Client: What is the target, and what are we starting from? These are the two chains.
Target: MTETIETTRSFEPRFSPDGLIPAIVTDRRTGDVLMFAYMNKEALDETIASGIAHFWSRSRGKLWKKGEESGNLLQVADIRTDCDQDVVWLAADVQGDGVACHTGARSCFYRRVVQRPSGEPALEFADLPSPKETSK
Starting nanobody: QVQLQESGGGLVQAGGSLRLSCAASGSVSSILSMGWYRQAPGKQRELVAVINGEILLYADSVKGRFTISRDNAKNTVYLQMDSLRPEDTAVYYCNAYDRVRPGYQYWGQGTQVTVSS

In silico complex, binder last:
């Protein structure tokens, strides 16, 4: 009887050699992807302990509590991991102004990759619409 | 408001055991998680063990040696610390995260644990 990473009931997150695991954040109400960031073990543990998303800032080398200064905290409602436990997925409620991106956009994925008539790739601004409060 | 009252710290020889207790009072229904953080001189405060619902979190350095448990009737968490090492010497703080105000924390006064070699 041999457990594999895909069949175990143990949460065994697989960090990269740099000590990081990618984290996908979606809006709990709509499933829209809001942002992508990295966690180290401290960030993951603090996220679970607090219910608030924490990440590891690769550029600053420090723990980052998302939304601490703006009030746009990501309150985590659900945490999932993928089949080999090397990615985590946070379903979150965005607090405060309801925007997840420092640019003021609801989602950090506010631009679409498109093709110009000349064939070159380009970007088109198209943020994700906010869900209606009463429609759901 | 939640108040946290710690007890159980002290001096112990390496290899020994201690049990910390933290009792919560006040608006205890608003508690999301409870647990223990520690701070050694010159170091940052670090998570030791936390319980959130059925989820138990342990720092890698204490896994297998420390056990967190909860008595819901008394709103109390315990940290059983076995096989203590000099590196475990620190001030241990009880912590609780608030469910109603996301991200808010309550802290106890801290209790000193000293492990002599």
């Amino acid at each position: 009887m041999t457990e594999t990473i895909e069949t175990t009931r143990s949460f065994e997150p697989r960090f990269s050699p740099d000590g990081l695991i990618p984290a996908i954040v979606t809006d709990r109400r709509t499933g829209d992807v809001l942002m992508f960031a990295y966690m180290n073990k401290e960030a993951l543990d603090e996220t679970i302990a607090s219910g608030i998303a924490h990440f590891w800032s690769r550029s600053r080398g420090k723990l980052w509590k998302k939304g601490e200064e703006s009030g746009n905290l990501l309150q985590v409602a659900d945490i999932r991991t993928d089949c080999d436990q090397d990615v985590v997925w946070l379903a979150a409620d965005v607090q405060g102004d309801g925007v997840a991106c420092h640019t003021g956009a609801r989602s950090c994925f506010y631009r679409r990759v498109v093709q110009r008539p000349s064939g070159e790739p380009a970007l088109e601004f198209a943020d994700l619409p906010s869900p209606k409060e009463t429609s759901k | 408001q939640v108040q946290l009252q710690e007890s159980g710290g002290g001096l112990v020889q390496a290899g020994g055991s201690l049990r910390l207790s933290c009792a919560a009072s006040g608006s205890v229904s608003s508690i999301l998680s409870m647990g223990w953080y520690r701070q050694a001189p010159g170091k940052q405060r670090e998570l030791v063990a936390v319980i959130n619902g059925e989820i138990l979190l342990y720092a890698d350095s204490v896994k297998g040696r420390f056990t967190i448990s909860r008595d819901n009737a008394k709103n109390t968490v315990y940290l059983q610390m076995d096989s203590l090492r000099p590196e475990d010497t620190a001030v241990y703080y009880c912590n609780a995260y608030d469910r109603v105000r996301p991200g808010y924390q309550y802290w106890g006064q801290g209790t000193q644990v000293t492990v002599s070699s």

Consultant: The target is phosphoribosyl-AMP cyclohydrolase from Hyphomicrobiales, an enzyme of histidine biosynthesis; the binder is a nanobody (VHH). Residues are numbered sequentially along each chain shown. Every structure and every binding effect discussed here is computed, scored at the interface by a structure prediction model, and none is measured.

Client: What does the site look like?

Consultant: It is mostly one helical stretch of the target, with Lys41, Asp45, Glu46, Ile48, Ala49 and Ser50, followed by Ile52 in a loop and Gln75 on a strand. Charged residues thus sit beside small and greasy ones. In the starting model, the binder's CDR2 covers Asp45, Ile48 and Ala49, while CDR3 reaches Glu46 through Tyr97 and Ile52 and Gln75 through Pro102. A variant replaces the working design only if its predicted binding is better.

Client: The first trial is Y97R + R99K, both in CDR3. What happens?

Consultant: Computed binding goes down sharply. Tyr97 hydrogen-bonds to the target's Glu46 and lies against Ala49 and Ser50; Arg99 has no steady contact. The model finds no reliable placement for the variant, so its new contacts cannot be read. Arginine could in principle pair with Glu46, so the contacts leave the loss unexplained.

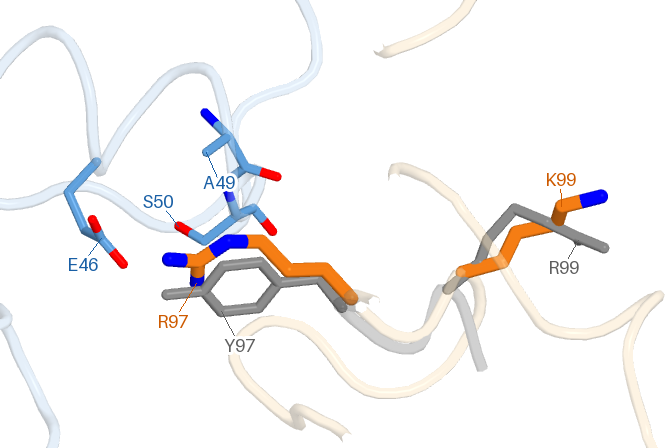
Close-up of Y97R + R99K laid onto the earlier design's pose, with the old side chains gray, the new ones orange and the target's Glu46, Ala49 and Ser50 blue. Here and below, any dashes link polar atoms that lie close in one sampled model; the text counts only contacts that most of the models share.

Client: Next, S33G + P102T, one substitution in CDR1 and one in CDR3?

Consultant: This pair is predicted to be badly damaging. The Ser33 side chain hydrogen-bonds to the backbone of the target's Ala49, and Pro102 rests on Ile52 and Gln75. Glycine has no side chain to make that bond, which probably contributes, though the placement is unreliable and threonine's share is unknown.

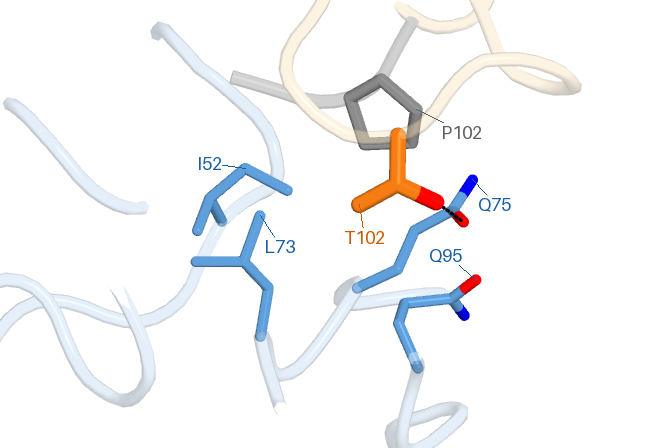
Close-up of P102T, with the target's Ile52, Leu73, Gln75 and Gln95.

Client: And S33R + Y97S, which puts a large charged residue in CDR1 and a small one in CDR3?

Consultant: It is far inferior by the score, again without a dependable pose. The likely problem is size at both positions: arginine is bulky where Ser33 sits close to Ala49, and serine is too short to replace Tyr97 over Glu46, Ala49 and Ser50. The two effects cannot be separated.

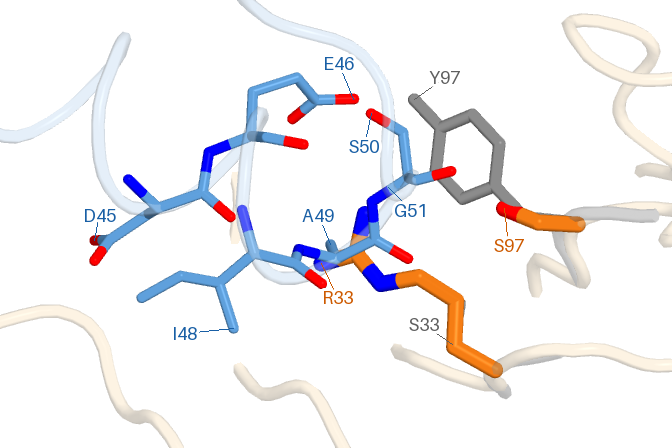
Close-up of S33R + Y97S laid onto the earlier design's pose, with the target's Asp45, Glu46, Ile48, Ala49, Ser50 and Gly51.

Client: What does V50N + G103D do, in CDR2 and CDR3?

Consultant: The pair is predicted to be tolerated, with binding about unchanged, so the working design stays as it is. Asn50 still lies against the target's Ala49, as Val50 did. Gly103 only brushes Ile52 and Lys65, whereas Asp103 forms a salt bridge with Lys65, and Pro102 also reaches Gln95. The added charge pair may be too peripheral to help.

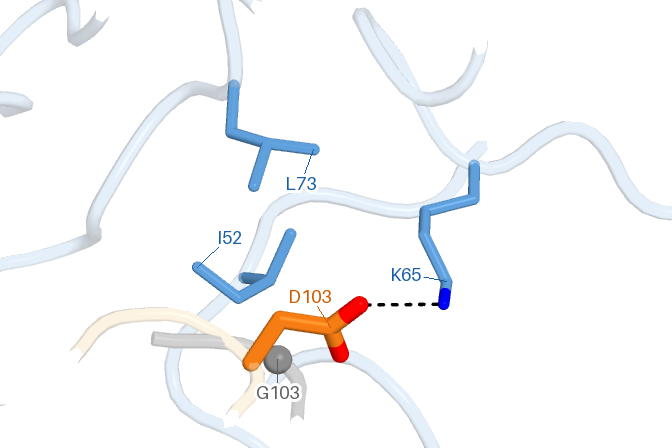
Close-up of G103D, with the target's Ile52, Lys65 and Leu73.

Client: Now V50I + Y58L, both in CDR2?

Consultant: The variant is predicted to bind much more weakly, and its pose is not trustworthy. Val50 sits on the target's Ala49; Tyr58 hydrogen-bonds to Lys41 through its backbone, not its ring. Isoleucine's extra bulk may crowd Ala49, but the leucine could equally be at fault.

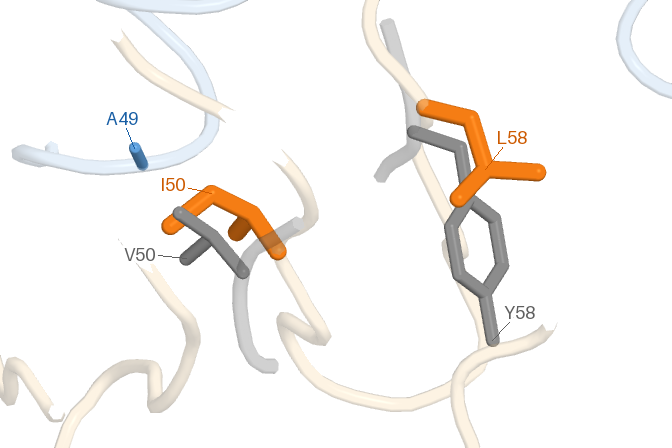
Close-up of V50I + Y58L, with the target's Ala49.

Client: Then Y97R + P102L, both in CDR3?

Consultant: Computed binding goes up, and both substitutions enter the working design. Arg97 exchanges tyrosine's hydrogen bond to Glu46 for a salt bridge and still covers Ala49 and Ser50. Leu102 keeps Ile52 and Gln75 and adds Gln95. Framework Tyr37 loses its hydrogen bond to Glu46, and Leu57 its contact with Ala49. Opposite charges at Glu46 and a greasy side chain near Ile52 plausibly outweigh those losses, but the pair was tried together, so neither earns sole credit.

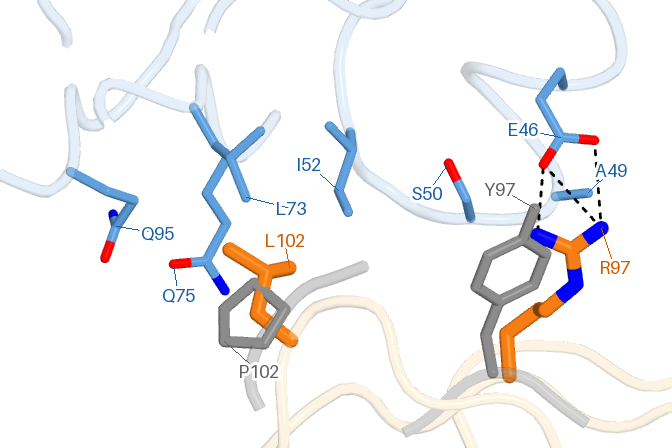
Close-up of Y97R + P102L, with the target's Glu46, Ala49, Ser50, Ile52, Leu73, Gln75 and Gln95.

Client: On that new working design, what about R99H + L102S?

Consultant: It is predicted to diminish binding severely. His99 gains a backbone hydrogen bond to the target's Gln75, which Arg99 merely grazes. Ser102, however, keeps only Ile52 and loses Gln75 and Gln95. Serine is probably too small and polar to do leucine's work there.

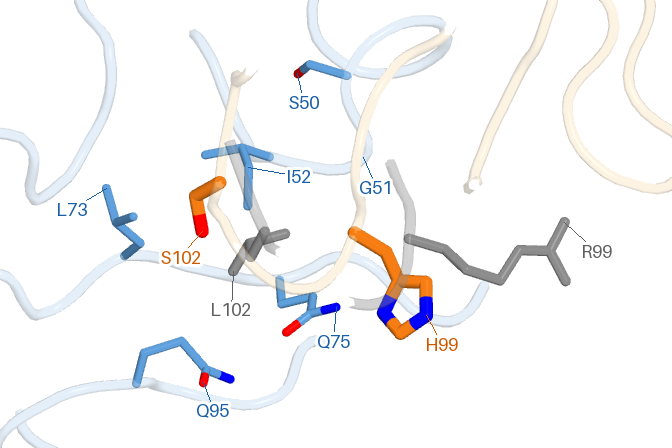
Close-up of R99H + L102S, with the target's Ser50, Gly51, Ile52, Leu73, Gln75 and Gln95.

Client: L57W + L102I, in CDR2 and CDR3?

Consultant: By the score, this is far inferior. Leu57 lies on the target's Asp45 and Ile48, and Leu102 on Ile52, Gln75 and Gln95; no reliable pose shows what replaces them. Tryptophan's bulk is a plausible cause at 57, while isoleucine is so like leucine that its part is unclear.

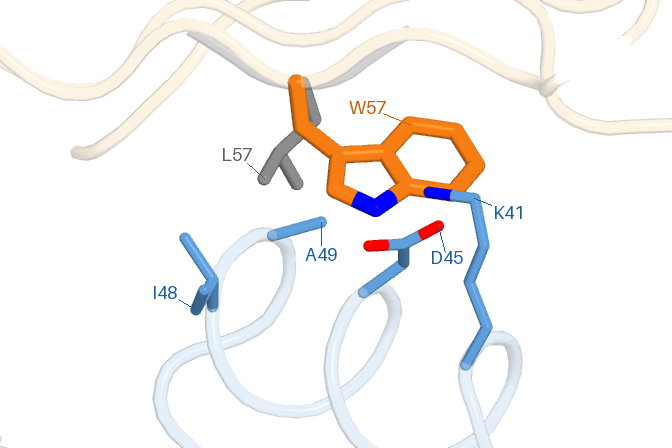
Close-up of L57W laid onto the earlier design's pose, with the target's Lys41, Asp45, Ile48 and Ala49.

Client: L32I + R97Y, the second restoring the original tyrosine?

Consultant: The variant is predicted to bind more weakly, a plain rather than drastic loss. Leu32 rests on the target's Ser50, but Ile32 only skims Ala49, Ser50 and Gly51. Tyr97 returns to a hydrogen bond with Glu46 and keeps Ala49 and Ser50, while Leu102 gains Leu73. Losing the charge pair with Glu46 probably matters, alongside the weaker contact at 32.

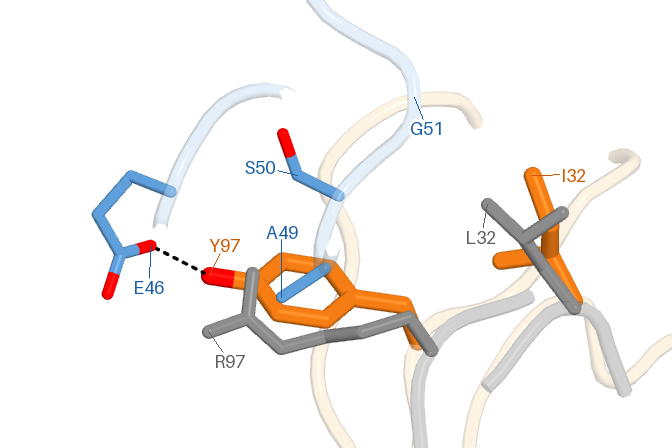
Close-up of L32I + R97Y, with the target's Glu46, Ala49, Ser50 and Gly51.

Client: V50I + L102I, one in CDR2 and one in CDR3?

Consultant: Predicted binding falls steeply, and the pose is uncertain. Val50 covers Ala49 and Leu102 covers Ile52, Gln75 and Gln95. Added size at 50 could again be the trouble, but both substitutions are conservative and the contacts do not settle it.

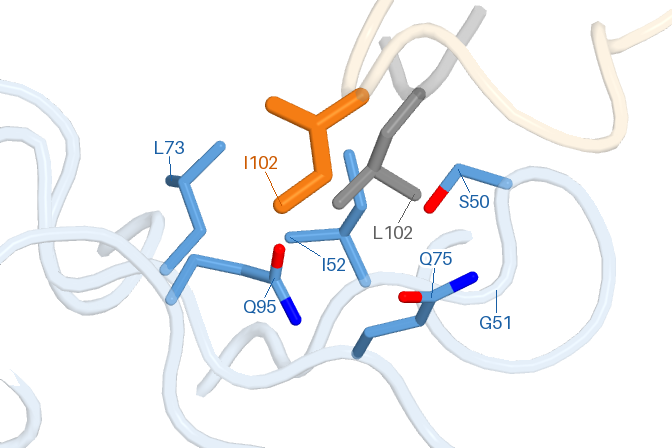
Close-up of L102I laid onto the earlier design's pose, with the target's Ser50, Gly51, Ile52, Leu73, Gln75 and Gln95.

Client: R97S + R99S, which removes two positive charges from CDR3?

Consultant: That is predicted to be highly damaging. Arg97 holds the salt bridge to the target's Glu46; Arg99 makes only slight contact with Gln75. Serine is uncharged and short, so the loss at 97 is the likelier cause, although no confident model of the variant confirms it.

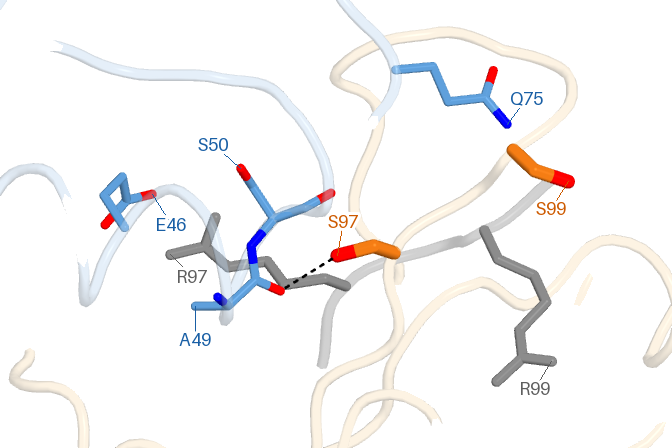
Close-up of R97S + R99S, with the target's Glu46, Ala49, Ser50 and Gln75.

Client: Y58D + R99K, in CDR2 and CDR3?

Consultant: Computed binding goes down, though not drastically. Asp58 loses the backbone hydrogen bond to the target's Lys41 and scarcely meets that residue, despite their opposite charges. Lys99 grazes Gln75 much as Arg99 does. The missing bond at 58 is the more visible change and may explain the drop.

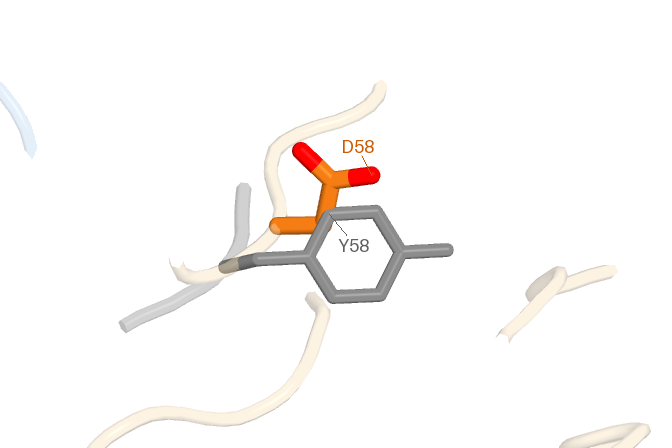
Close-up of Y58D, with no target residue close enough to be drawn.

Client: S33T + R97I, in CDR1 and CDR3?

Consultant: This one is predicted to bind far more weakly, with no dependable placement. Threonine keeps a hydroxyl like the one Ser33 uses to reach Ala49's backbone, but it is larger. Isoleucine has no charge to pair with Glu46, which is the plainer reason for the loss.

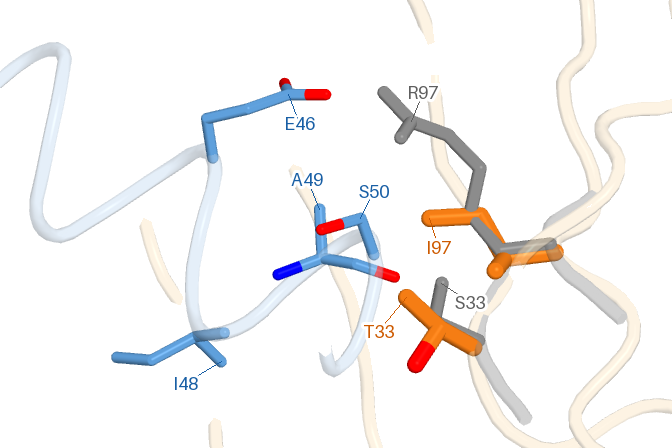
Close-up of S33T + R97I laid onto the earlier design's pose, with the target's Glu46, Ile48, Ala49 and Ser50.

Client: R97Y + G103M, both in CDR3?

Consultant: The score puts it far behind the working design. Tyrosine gives up the positive charge facing Glu46, and methionine puts a long side chain where Gly103 only brushes the target's Ile52. Both may hurt, but the pose is too uncertain to apportion blame.

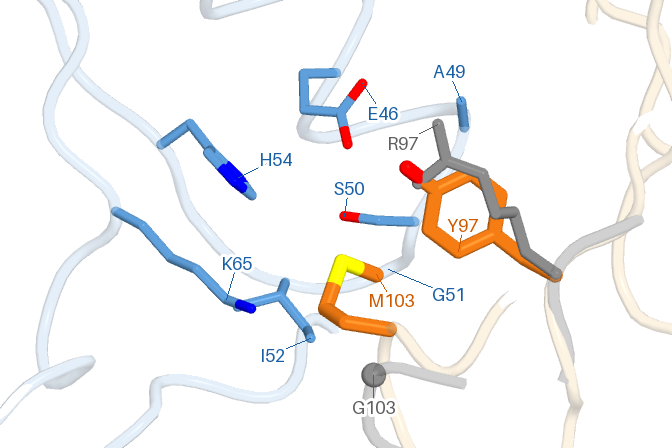
Close-up of R97Y + G103M laid onto the earlier design's pose, with the target's Glu46, Ala49, Ser50, Gly51, Ile52, His54 and Lys65.

Client: V50I + Y58D, both in CDR2?

Consultant: A large loss is predicted. Val50's contact with Ala49 and Tyr58's backbone bond to Lys41 are both put at risk, and the variant has no trustworthy pose. Crowding by isoleucine is a reasonable suspicion, not a demonstrated cause.

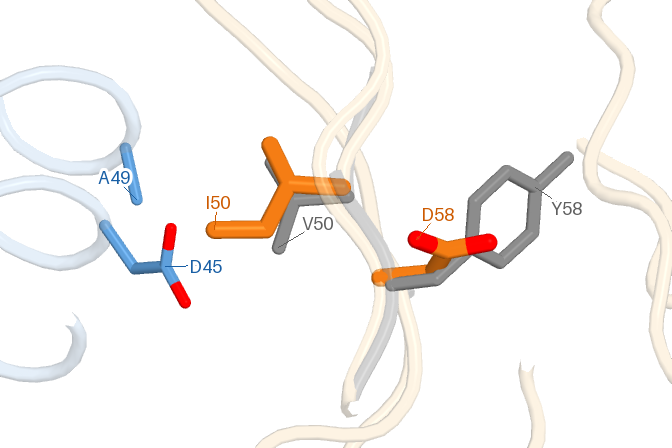
Close-up of V50I + Y58D laid onto the earlier design's pose, with the target's Asp45 and Ala49.

Client: L57W + Y58F, two aromatic residues side by side in CDR2?

Consultant: These substitutions are predicted to weaken binding greatly. Phenylalanine differs from tyrosine only by a hydroxyl, and the known bond to Lys41 uses the backbone. Tryptophan's size beside Asp45 and Ile48 is therefore the likelier culprit, though no reliable pose shows it.

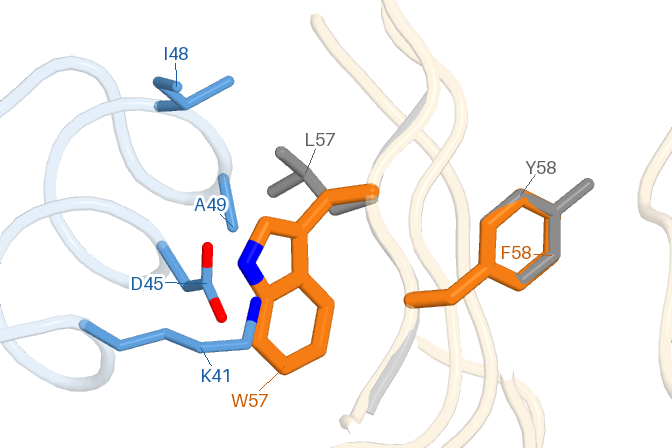
Close-up of L57W + Y58F laid onto the earlier design's pose, with the target's Lys41, Asp45, Ile48 and Ala49.

Client: I55V + L102V, which trims one residue in each of CDR2 and CDR3?

Consultant: Computed binding drops heavily. Ile55 lies on the target's Ile48, and Leu102 on Ile52, Gln75 and Gln95. Valine is greasy but smaller, so it may fill either place less well; the unreliable pose leaves this open.

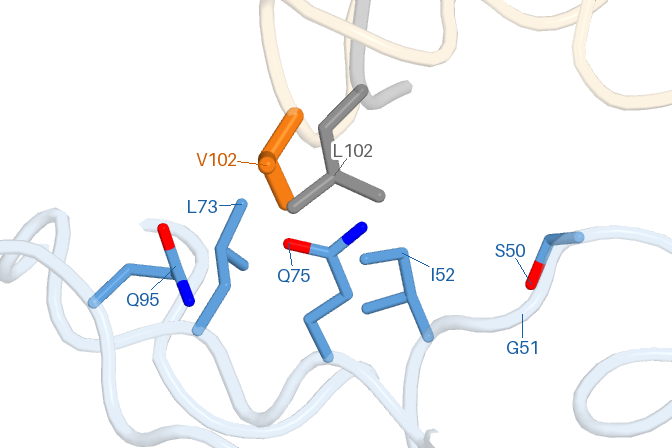
Close-up of L102V, with the target's Ser50, Gly51, Ile52, Leu73, Gln75 and Gln95.

Client: L57V + Y104R, in CDR2 and CDR3?

Consultant: The pair is predicted to be advantageous and joins the working design. Val57 keeps Leu57's contacts with Asp45 and Ile48. Residue 104 has no steady target contact as either tyrosine or arginine, and Leu32 loses its hold on Ser50. Nothing in these contacts explains the gain, and neither substitution can be credited alone.

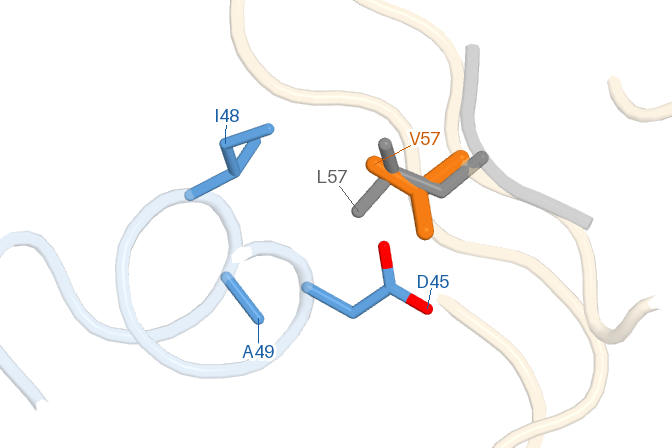
Close-up of L57V, with the target's Asp45, Ile48 and Ala49.

Client: Which design is best overall?

Consultant: The last one, carrying Y97R, P102L, L57V and Y104R. It is predicted to bind far better than the start, with moderate confidence in its modelled interface.
Final nanobody: QVQLQESGGGLVQAGGSLRLSCAASGSVSSILSMGWYRQAPGKQRELVAVINGEILVYADSVKGRFTISRDNAKNTVYLQMDSLRPEDTAVYYCNARDRVRLGRQYWGQGTQVTVSS

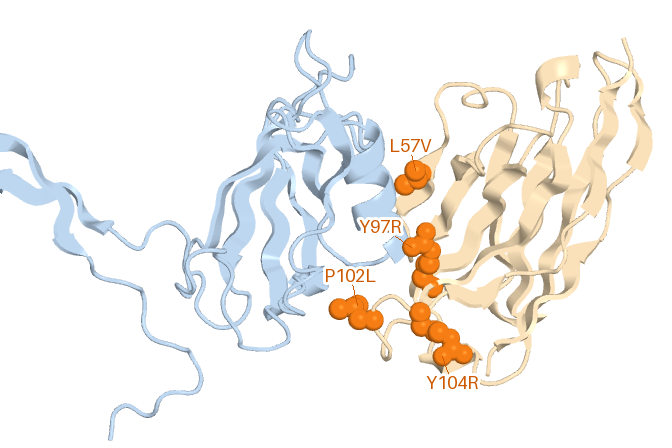
The whole final complex, target pale blue and binder pale orange, with the side chains that differ from the start as orange spheres.

Client: So what does this target want from a binder?

Consultant: The predictions favor a positive charge at 97 to pair with Glu46. Serine and isoleucine there accompany large losses, and tyrosine trails arginine, always with a second substitution present. Arginine alone is no guarantee, since it also failed beside R99K.

At 102 they favor leucine over Ile52, Gln75 and Gln95; serine, threonine, isoleucine and valine all appear in heavy losses, never alone. CDR2 seems to want modest greasy residues: valine at 57, not tryptophan, and valine at 50, where isoleucine fails in three pairings but asparagine is tolerated. Isoleucine at 55 is worth keeping over Ile48.

Serine at 33 suits Ala49's backbone, and glycine, arginine and threonine all sit in failed pairs. Tyrosine at 58 is the safest choice for holding the backbone bond to Lys41. Asn52, bonded to Ile48's backbone, and Asp60, against Lys41, are untested and best left alone. At the edge, an extra salt bridge to Lys65 brings no predicted gain.